Designing a nanobody against a Chloroflexota PAS domain

The surface this nanobody covers is a patch of loops, flanked by helix and strand, on a PAS domain S-box protein from Chloroflexota. It mixes acidic, basic and hydrophobic side chains with exposed backbone. All structures and binding effects here are computed, and none has been measured.

Target: MNLHGKGQATEKSPYDASNELYQALFEQAADGIFIADAQGKYVEVNRCGCEMLGYTREEILALSMADLIPDEDVPLELDTLRASGTLLKERRLRCKDGRLLPVEISARVATASIRVTRIATCD

Starting nanobody: QVQLQESGGGLVQAGGSLRLSCAASGSISDFSRVGWYRQAPGKEREFVAAIQRFGVLEYADSVKGRFTISRDNAKNTVYLQMNSLKPEDTAVYYCAVRDLGAQRYNYWGQGTQVTVSS

Folding the sequences together gives this model.
Amino acid sequence: MNLHGKGQATEKSPYDASNELYQALFEQAADGIFIADAQGKYVEVNRCGCEMLGYTREEILALSMADLIPDEDVPLELDTLRASGTLLKERRLRCKDGRLLPVEISARVATASIRVTRIATCD
Amino acid sequence: QVQLQESGGGLVQAGGSLRLSCAASGSISDFSRVGWYRQAPGKEREFVAAIQRFGVLEYADSVKGRFTISRDNAKNTVYLQMNSLKPEDTAVYYCAVRDLGAQRYNYWGQGTQVTVSS
């Protein structure tokens, strides 16, 4: 008889349930959601964000916001975003397969080092 | 700190080909981008081609289909194969790298002259 692992607590605490709901809503959002630190390095991305660009989550977390901007396009200016606190801008992002994906970026600066970048698929 | 050395420039007739090389003193697989820029007299430096992390390639529209960027990690070298050269391609070509996390290219070579005669 093979015994594998002992059962963990099977009922979720209210904290665990709330965290799981947050993760589901984040992952299932229809828009790509990207969160970066103060230097623009990605710290989170949802499923849509990964799928729209053709990257895995682990690959996105190895990139910065500037890495997705084509070298021919106007560079990302984090100082400008910090000064205004919000940004709505049309851009092209480079997908992993080399495609340019037109997007509308709605970005907001959070306090602390956390940034929320929302990328909606639009033309 | 990384040092970059370009080679392979020269004079070529329109329609000809050249291959530029960029030898790096450090590993180029650890940078976010490795690429080529060029500058003609009296003009601003402009993007030519880059290899990004995970092997993503980017080309300026003016060189697509004619230029090919590649790298040899064992030799720590980046190449730019330039075919179907035009007089408009005449410029000093610079190899450049961008560190992980940097917003701009922060290491540059000294440049190699490419001259395309009509």

Numbering runs sequentially along each chain and follows no antibody scheme. Mutations are always in the nanobody, and target residues are identified as such. Each variant is built on and compared with the baseline, the best design so far.

1. F54Y and L57G alter CDR2, where Phe54 packs against target Glu59, Ala62 and Leu63, and Leu57 grazes target Arg94. Predicted affinity is much lower, and the model finds no reliable pose. The added hydroxyl may be hard to accommodate, or glycine may loosen the loop.

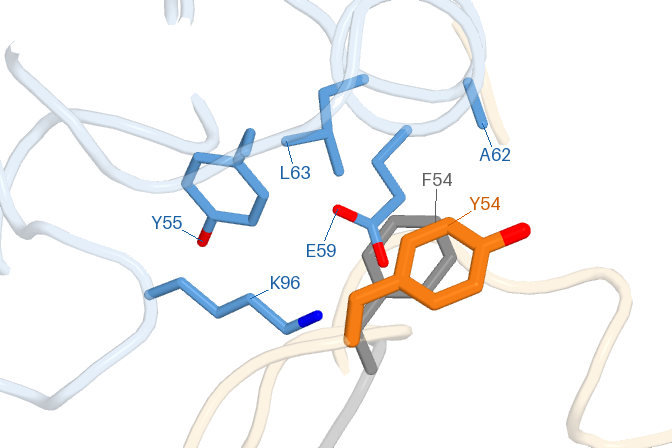
F54Y near target Glu59, Ala62 and Leu63, with the old side chain gray, the new one orange and target residues blue. Throughout, dashed lines are the polar contacts of just the one model drawn; the description keeps to bonds found in a majority of the models.

2. Q103E and Y105W change CDR3. Gln103 rests on target Leu78, and Tyr105 packs against and hydrogen-bonds to target Asp71. The modelled interaction gets weaker, with no dependable pose. Glutamate brings charge beside a leucine, and tryptophan lacks the hydroxyl that probably serves the aspartate.

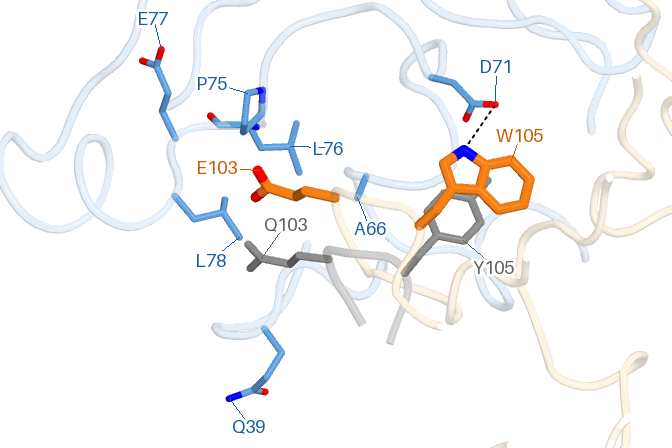
Q103E and Y105W with target Asp71 and Leu78.

3. R33V accompanies Y59N. In CDR1, Arg33 forms a salt bridge with target Asp71 and hydrogen-bonds to the target backbone at Ala66, Asp67 and Ile69; Tyr59 in CDR2 only brushes target Glu72. The variant is predicted to bind far more weakly, and its placement is uncertain. Valine's side chain can make none of arginine's polar contacts, a likely cause.

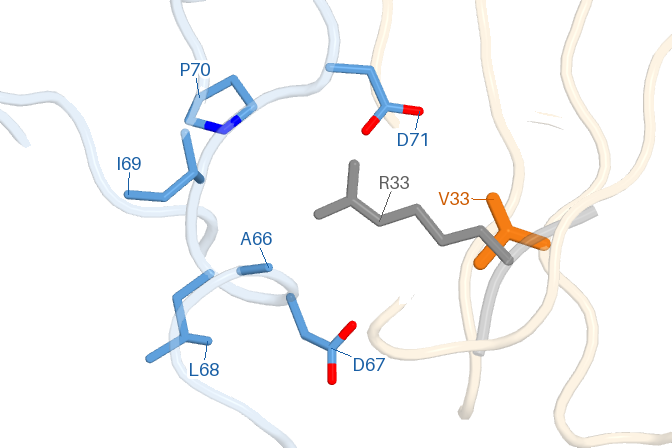
R33V beside target residues Ala66 to Asp71.

4. V56W and Q103L replace the CDR2 valine lying against target Arg94 and Lys96, and the glutamine on target Leu78. The pair is predicted to impair binding severely. No clear pose emerges, perhaps because tryptophan is too bulky for the valine's place.

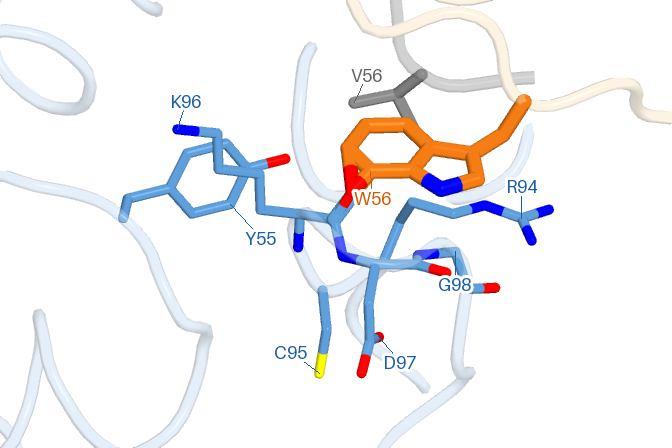
V56W near target Arg94 and Lys96.

5. F54P, Y59D and Y105K remove aromatic rings that pack on target Leu63, skim target Glu72 and bond to target Asp71, respectively. Predicted affinity is far lower, without a settled pose. Lysine could in principle pair with the aspartate, but any such benefit appears outweighed by the other changes or the lost rings.

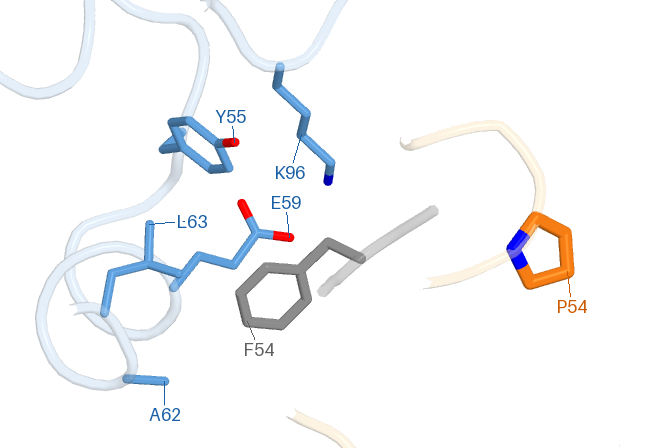
F54P, laid onto the baseline pose, near target Glu59, Ala62 and Leu63.

6. R53M and E58Y in CDR2 join Y105K. Arg53 hydrogen-bonds to the backbone of target Ala62. Glu58 forms a salt bridge with target Arg94 and hydrogen-bonds to the backbone of target Asp71, the residue Tyr105 also contacts. The modelled interaction gets much weaker, and the pose is unresolved. Giving up several polar anchors together probably costs too much.

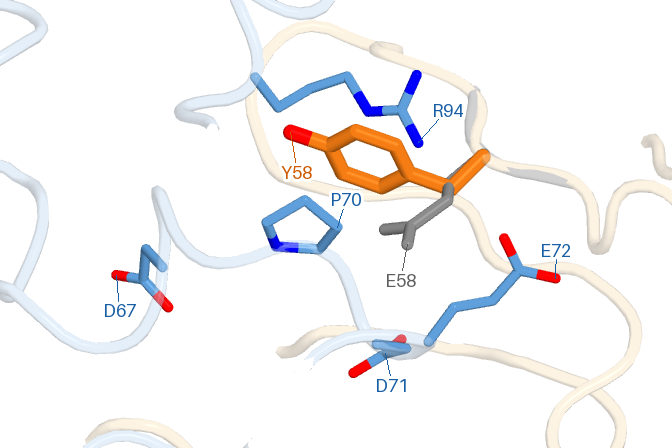
E58Y, laid onto the baseline pose, near target Pro70, Asp71 and Arg94.

7. S32R, V56Q and Q103L affect every CDR. Ser32 lightly touches target Asp67, Val56 packs on target Arg94 and Lys96, and Gln103 meets target Leu78. This variant is predicted to bind much more weakly and cannot be placed reliably. Glutamine may be a poor partner for the hydrocarbon stems of arginine and lysine, though the other mutations could equally be responsible.

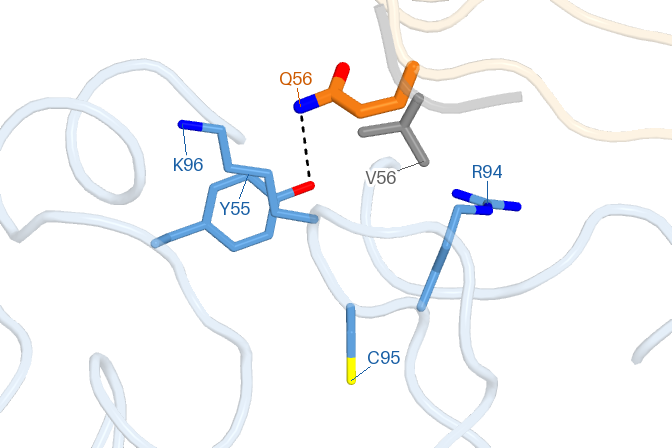
V56Q beside target Arg94 and Lys96.

8. A50F enlarges a CDR2 residue that just reaches target Asp71, while F54Y again changes the ring on target Leu63. Predicted affinity is sharply lower, with no credible pose. A phenyl ring could crowd the aspartate, but F54Y is shared with variant 1 and remains a suspect.

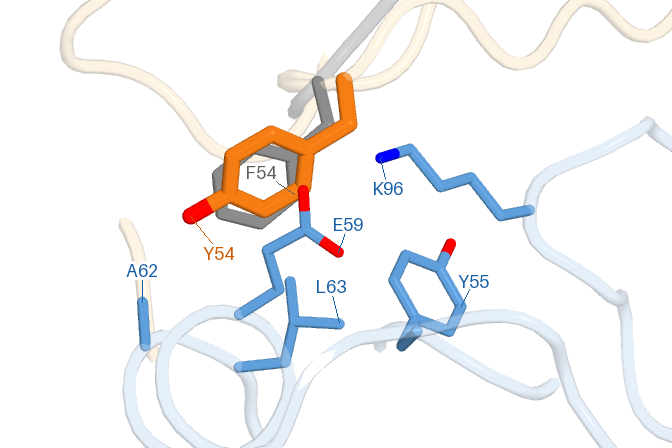
F54Y with target Glu59, Ala62 and Leu63.

9. V56E and R98V replace the valine against target Arg94 and Lys96, and a CDR3 arginine that forms a salt bridge with target Asp67. Together they are predicted to impair binding greatly, leaving the pose undefined. Glutamate looks complementary to its basic neighbours, yet apparently cannot offset giving up the valine's packing and the arginine's charge.

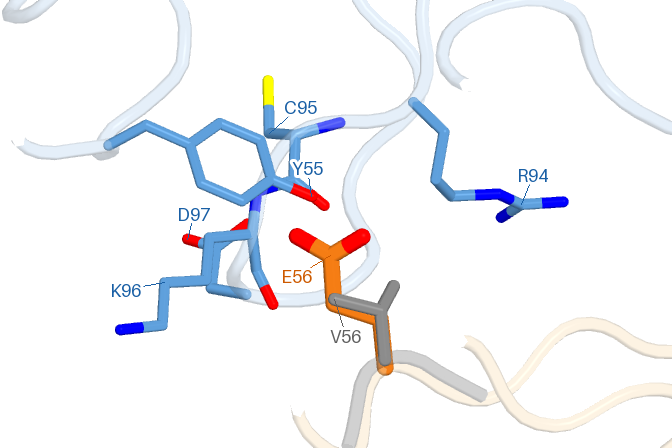
V56E, laid onto the baseline pose, near target Arg94 and Lys96.

10. V56I, L57F and Y59N cluster in CDR2. Val56 packs on target Arg94 and Lys96, while Leu57 and Tyr59 make glancing contact with target Arg94 and Glu72. The modelled interaction gets far weaker, with no convincing pose. The contacts do not explain so large an effect; the loop's shape may be disturbed.

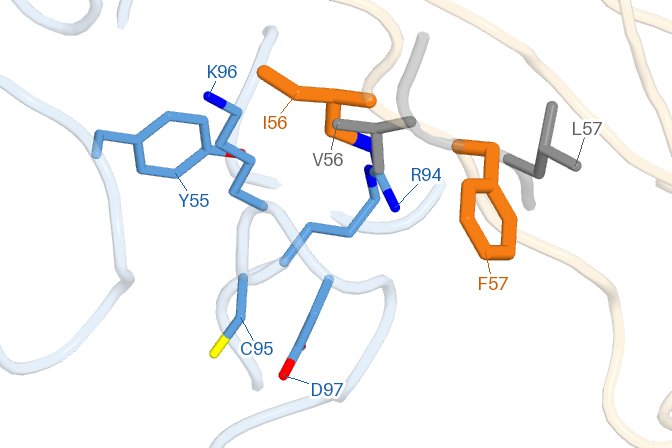
V56I and L57F near target Arg94 and Lys96.

11. Q52L and G55D also lie in CDR2. Gln52 grazes target Asp67 and Arg94, and Gly55 has no steady target contact. Predicted affinity is higher, and both mutations enter the baseline. Leu52 keeps the same light contacts, and Asp55 makes no lasting ones. Meanwhile Arg33 loses its bond to target Ala66, Phe54 its packing on target Ala62, and Glu58 its packing on target Asp71. The contacts leave the gain unexplained, although a steadier loop is conceivable.

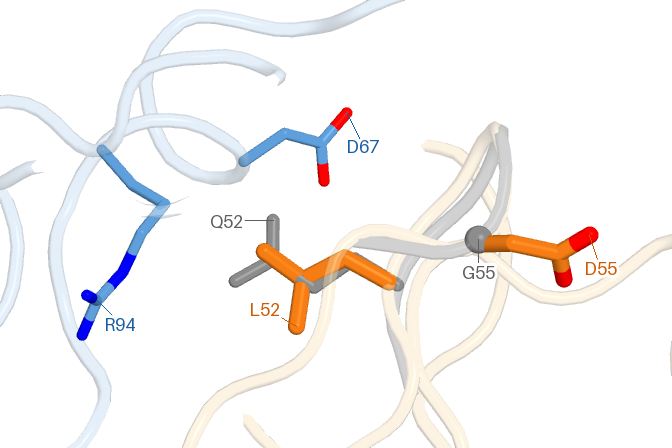
Q52L and G55D with target Asp67 and Arg94.

12. Y59H and Y105I replace the tyrosine brushing target Glu72 and the one bonded to target Asp71. The variant is predicted to bind far more weakly than the new baseline, and no firm pose results. Isoleucine's side chain cannot donate a hydrogen bond, which plausibly contributes.

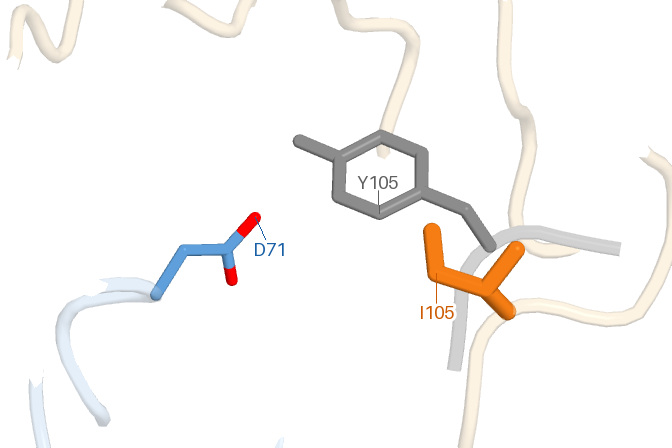
Y105I beside target Asp71.

13. R33N is paired with R98H. In this baseline, Arg33 engages target Asp71 and the backbone of target Asp67 and Ile69, while Arg98 only skims target Ala66, Asp67 and Asp71. Predicted affinity is much lower, and placement is unreliable. Shorter, largely neutral side chains probably suit this acidic stretch poorly.

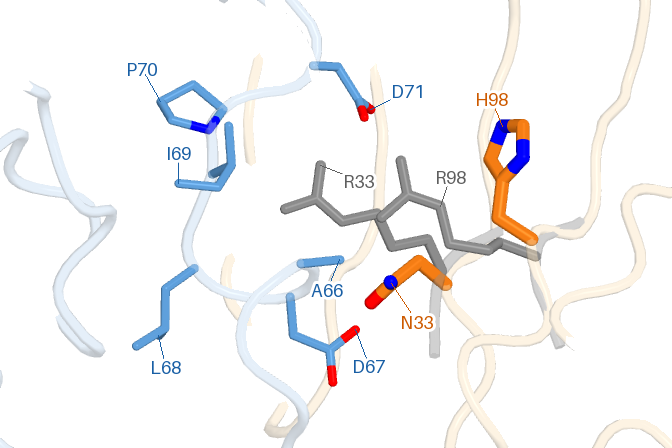
R33N and R98H, laid onto the baseline pose, beside target residues Ala66 to Asp71.

14. S32N and Y105W alter Ser32, now hydrogen-bonded to target Asp67, and Tyr105, bonded to target Asp71. The modelled interaction gets much weaker, without a clear pose. Both replacements can donate hydrogen bonds, but probably from less suitable positions.

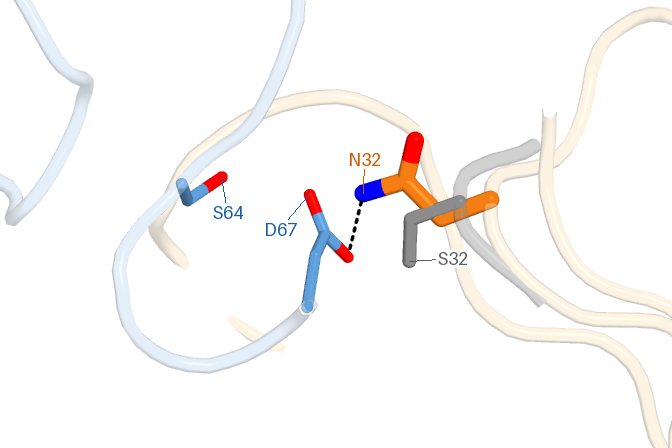
S32N near target Ser64 and Asp67.

15. A50L and Q103D change the alanine at the edge of target Asp71 and the glutamine on target Leu78. They are predicted to impair binding heavily, and the pose stays uncertain. Leucine may crowd the target's aspartate, while the new charge at position 103 may suit its hydrophobic neighbour poorly.

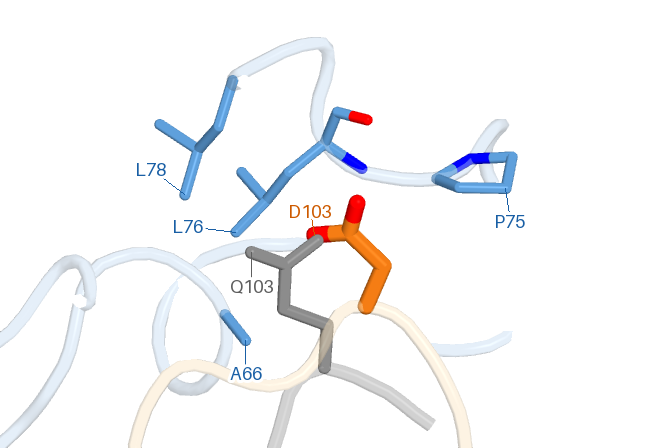
Q103D near target Ala66 and Leu78.

16. R33K comes with R98H, replacing the arginine that grips target Asp71 and nearby backbone, and the one lightly touching target Asp67. Predicted affinity is far lower, with no trustworthy pose. Lysine keeps the charge but lacks arginine's broad, flat array of hydrogen-bond donors. That may matter, although R98H could account for both this result and variant 13.

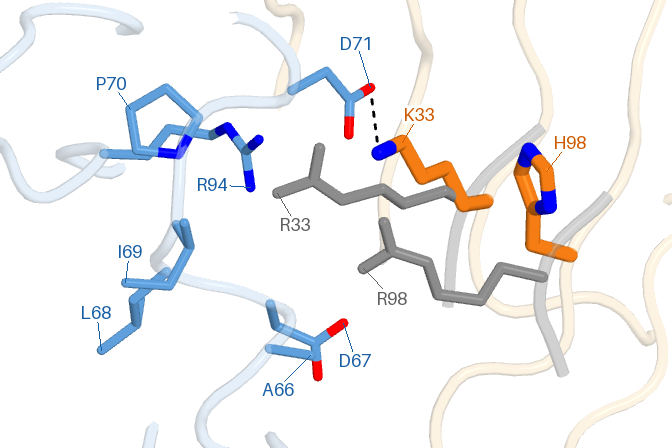
R33K and R98H with target Asp67, Ile69 and Asp71.

17. A50S in CDR2 is combined with L100P and A102W in CDR3. Ala50 just reaches target Asp71, Leu100 has no steady target contact, and Ala102 grazes target Ala66. The variant is predicted to bind more tightly and becomes the baseline. Ser50 hydrogen-bonds to target Asp71, while Pro100 and Trp102 contact the target no more than their predecessors. Arg33 regains its bond to the backbone of target Ala66, and Arg98 its salt bridge with target Asp67. A small hydroxyl plausibly fits where phenylalanine and leucine may not, but the CDR3 mutations could also help by shaping their loop.

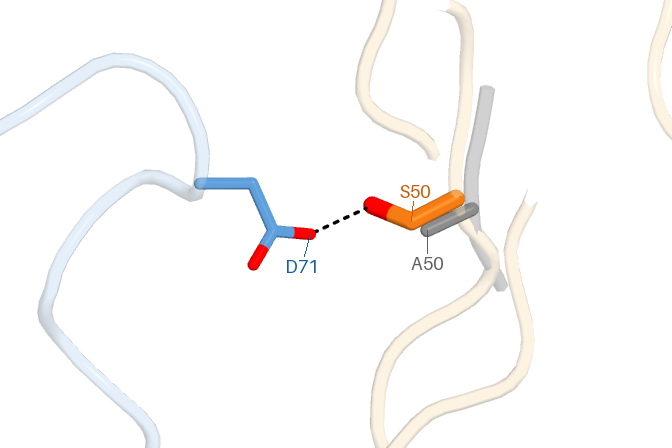
A50S beside target Asp71.

18. S32N, R53N and Y105F are made together. Ser32 lightly touches target Asp67, Arg53 bonds to the backbone of target Ala62 and packs on target Leu63, and Tyr105 bonds to target Asp71. The modelled interaction gets far weaker, and no reliable pose is found. Phenylalanine lacks the hydroxyl, and asparagine lacks arginine's reach; either could contribute.

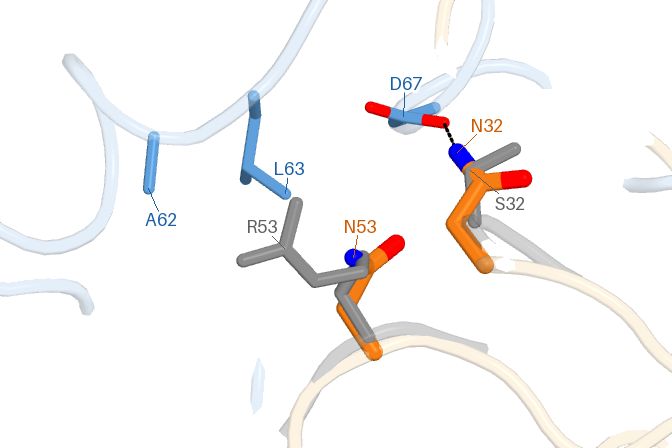
R53N and S32N near target Ala62, Leu63 and Asp67.

The best design overall is variant 17, carrying A50S, Q52L, G55D, L100P and A102W. Its predicted affinity is far higher than that of the starting nanobody, and its modelled interface is moderately confident.

Final nanobody: QVQLQESGGGLVQAGGSLRLSCAASGSISDFSRVGWYRQAPGKEREFVASILRFDVLEYADSVKGRFTISRDNAKNTVYLQMNSLKPEDTAVYYCAVRDPGWQRYNYWGQGTQVTVSS

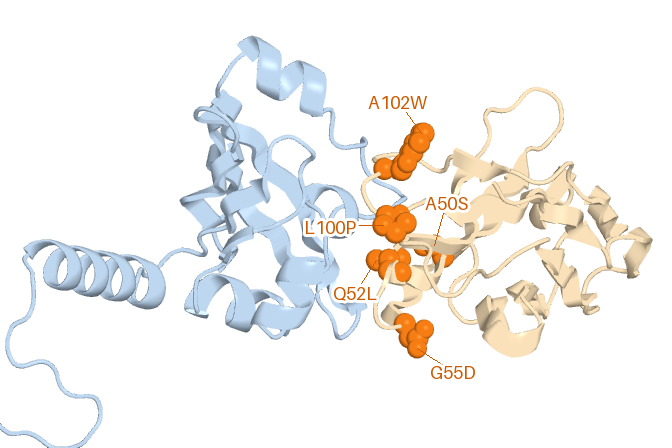
The final complex, with the target pale blue, the nanobody pale orange and side chains that differ from the start as orange spheres.

No mutation was tested alone, so the lessons for individual positions are inferences. The predictions favor surrounding target Asp71 with hydrogen-bond donors: Arg33, which also reaches the target backbone, Tyr105 and a small Ser50. They favor long, charged side chains at Arg98 for target Asp67, Arg53 for the backbone of target Ala62, and Glu58 for target Arg94.

Around this polar centre, the preferred design packs framework Phe47 on target Asp71 and Glu72, Phe54 on target Tyr55, Glu59 and Leu63, Leu52 on target Arg94, and a compact Val56 on target Arg94 and Lys96. Neutral Gln103 both packs on target Leu78 and bonds to its backbone. The predictions argue against bulk at position 50, acids at 103, and replacing Arg33, Phe54, Val56, Arg98 or Tyr105, even with close chemical relatives.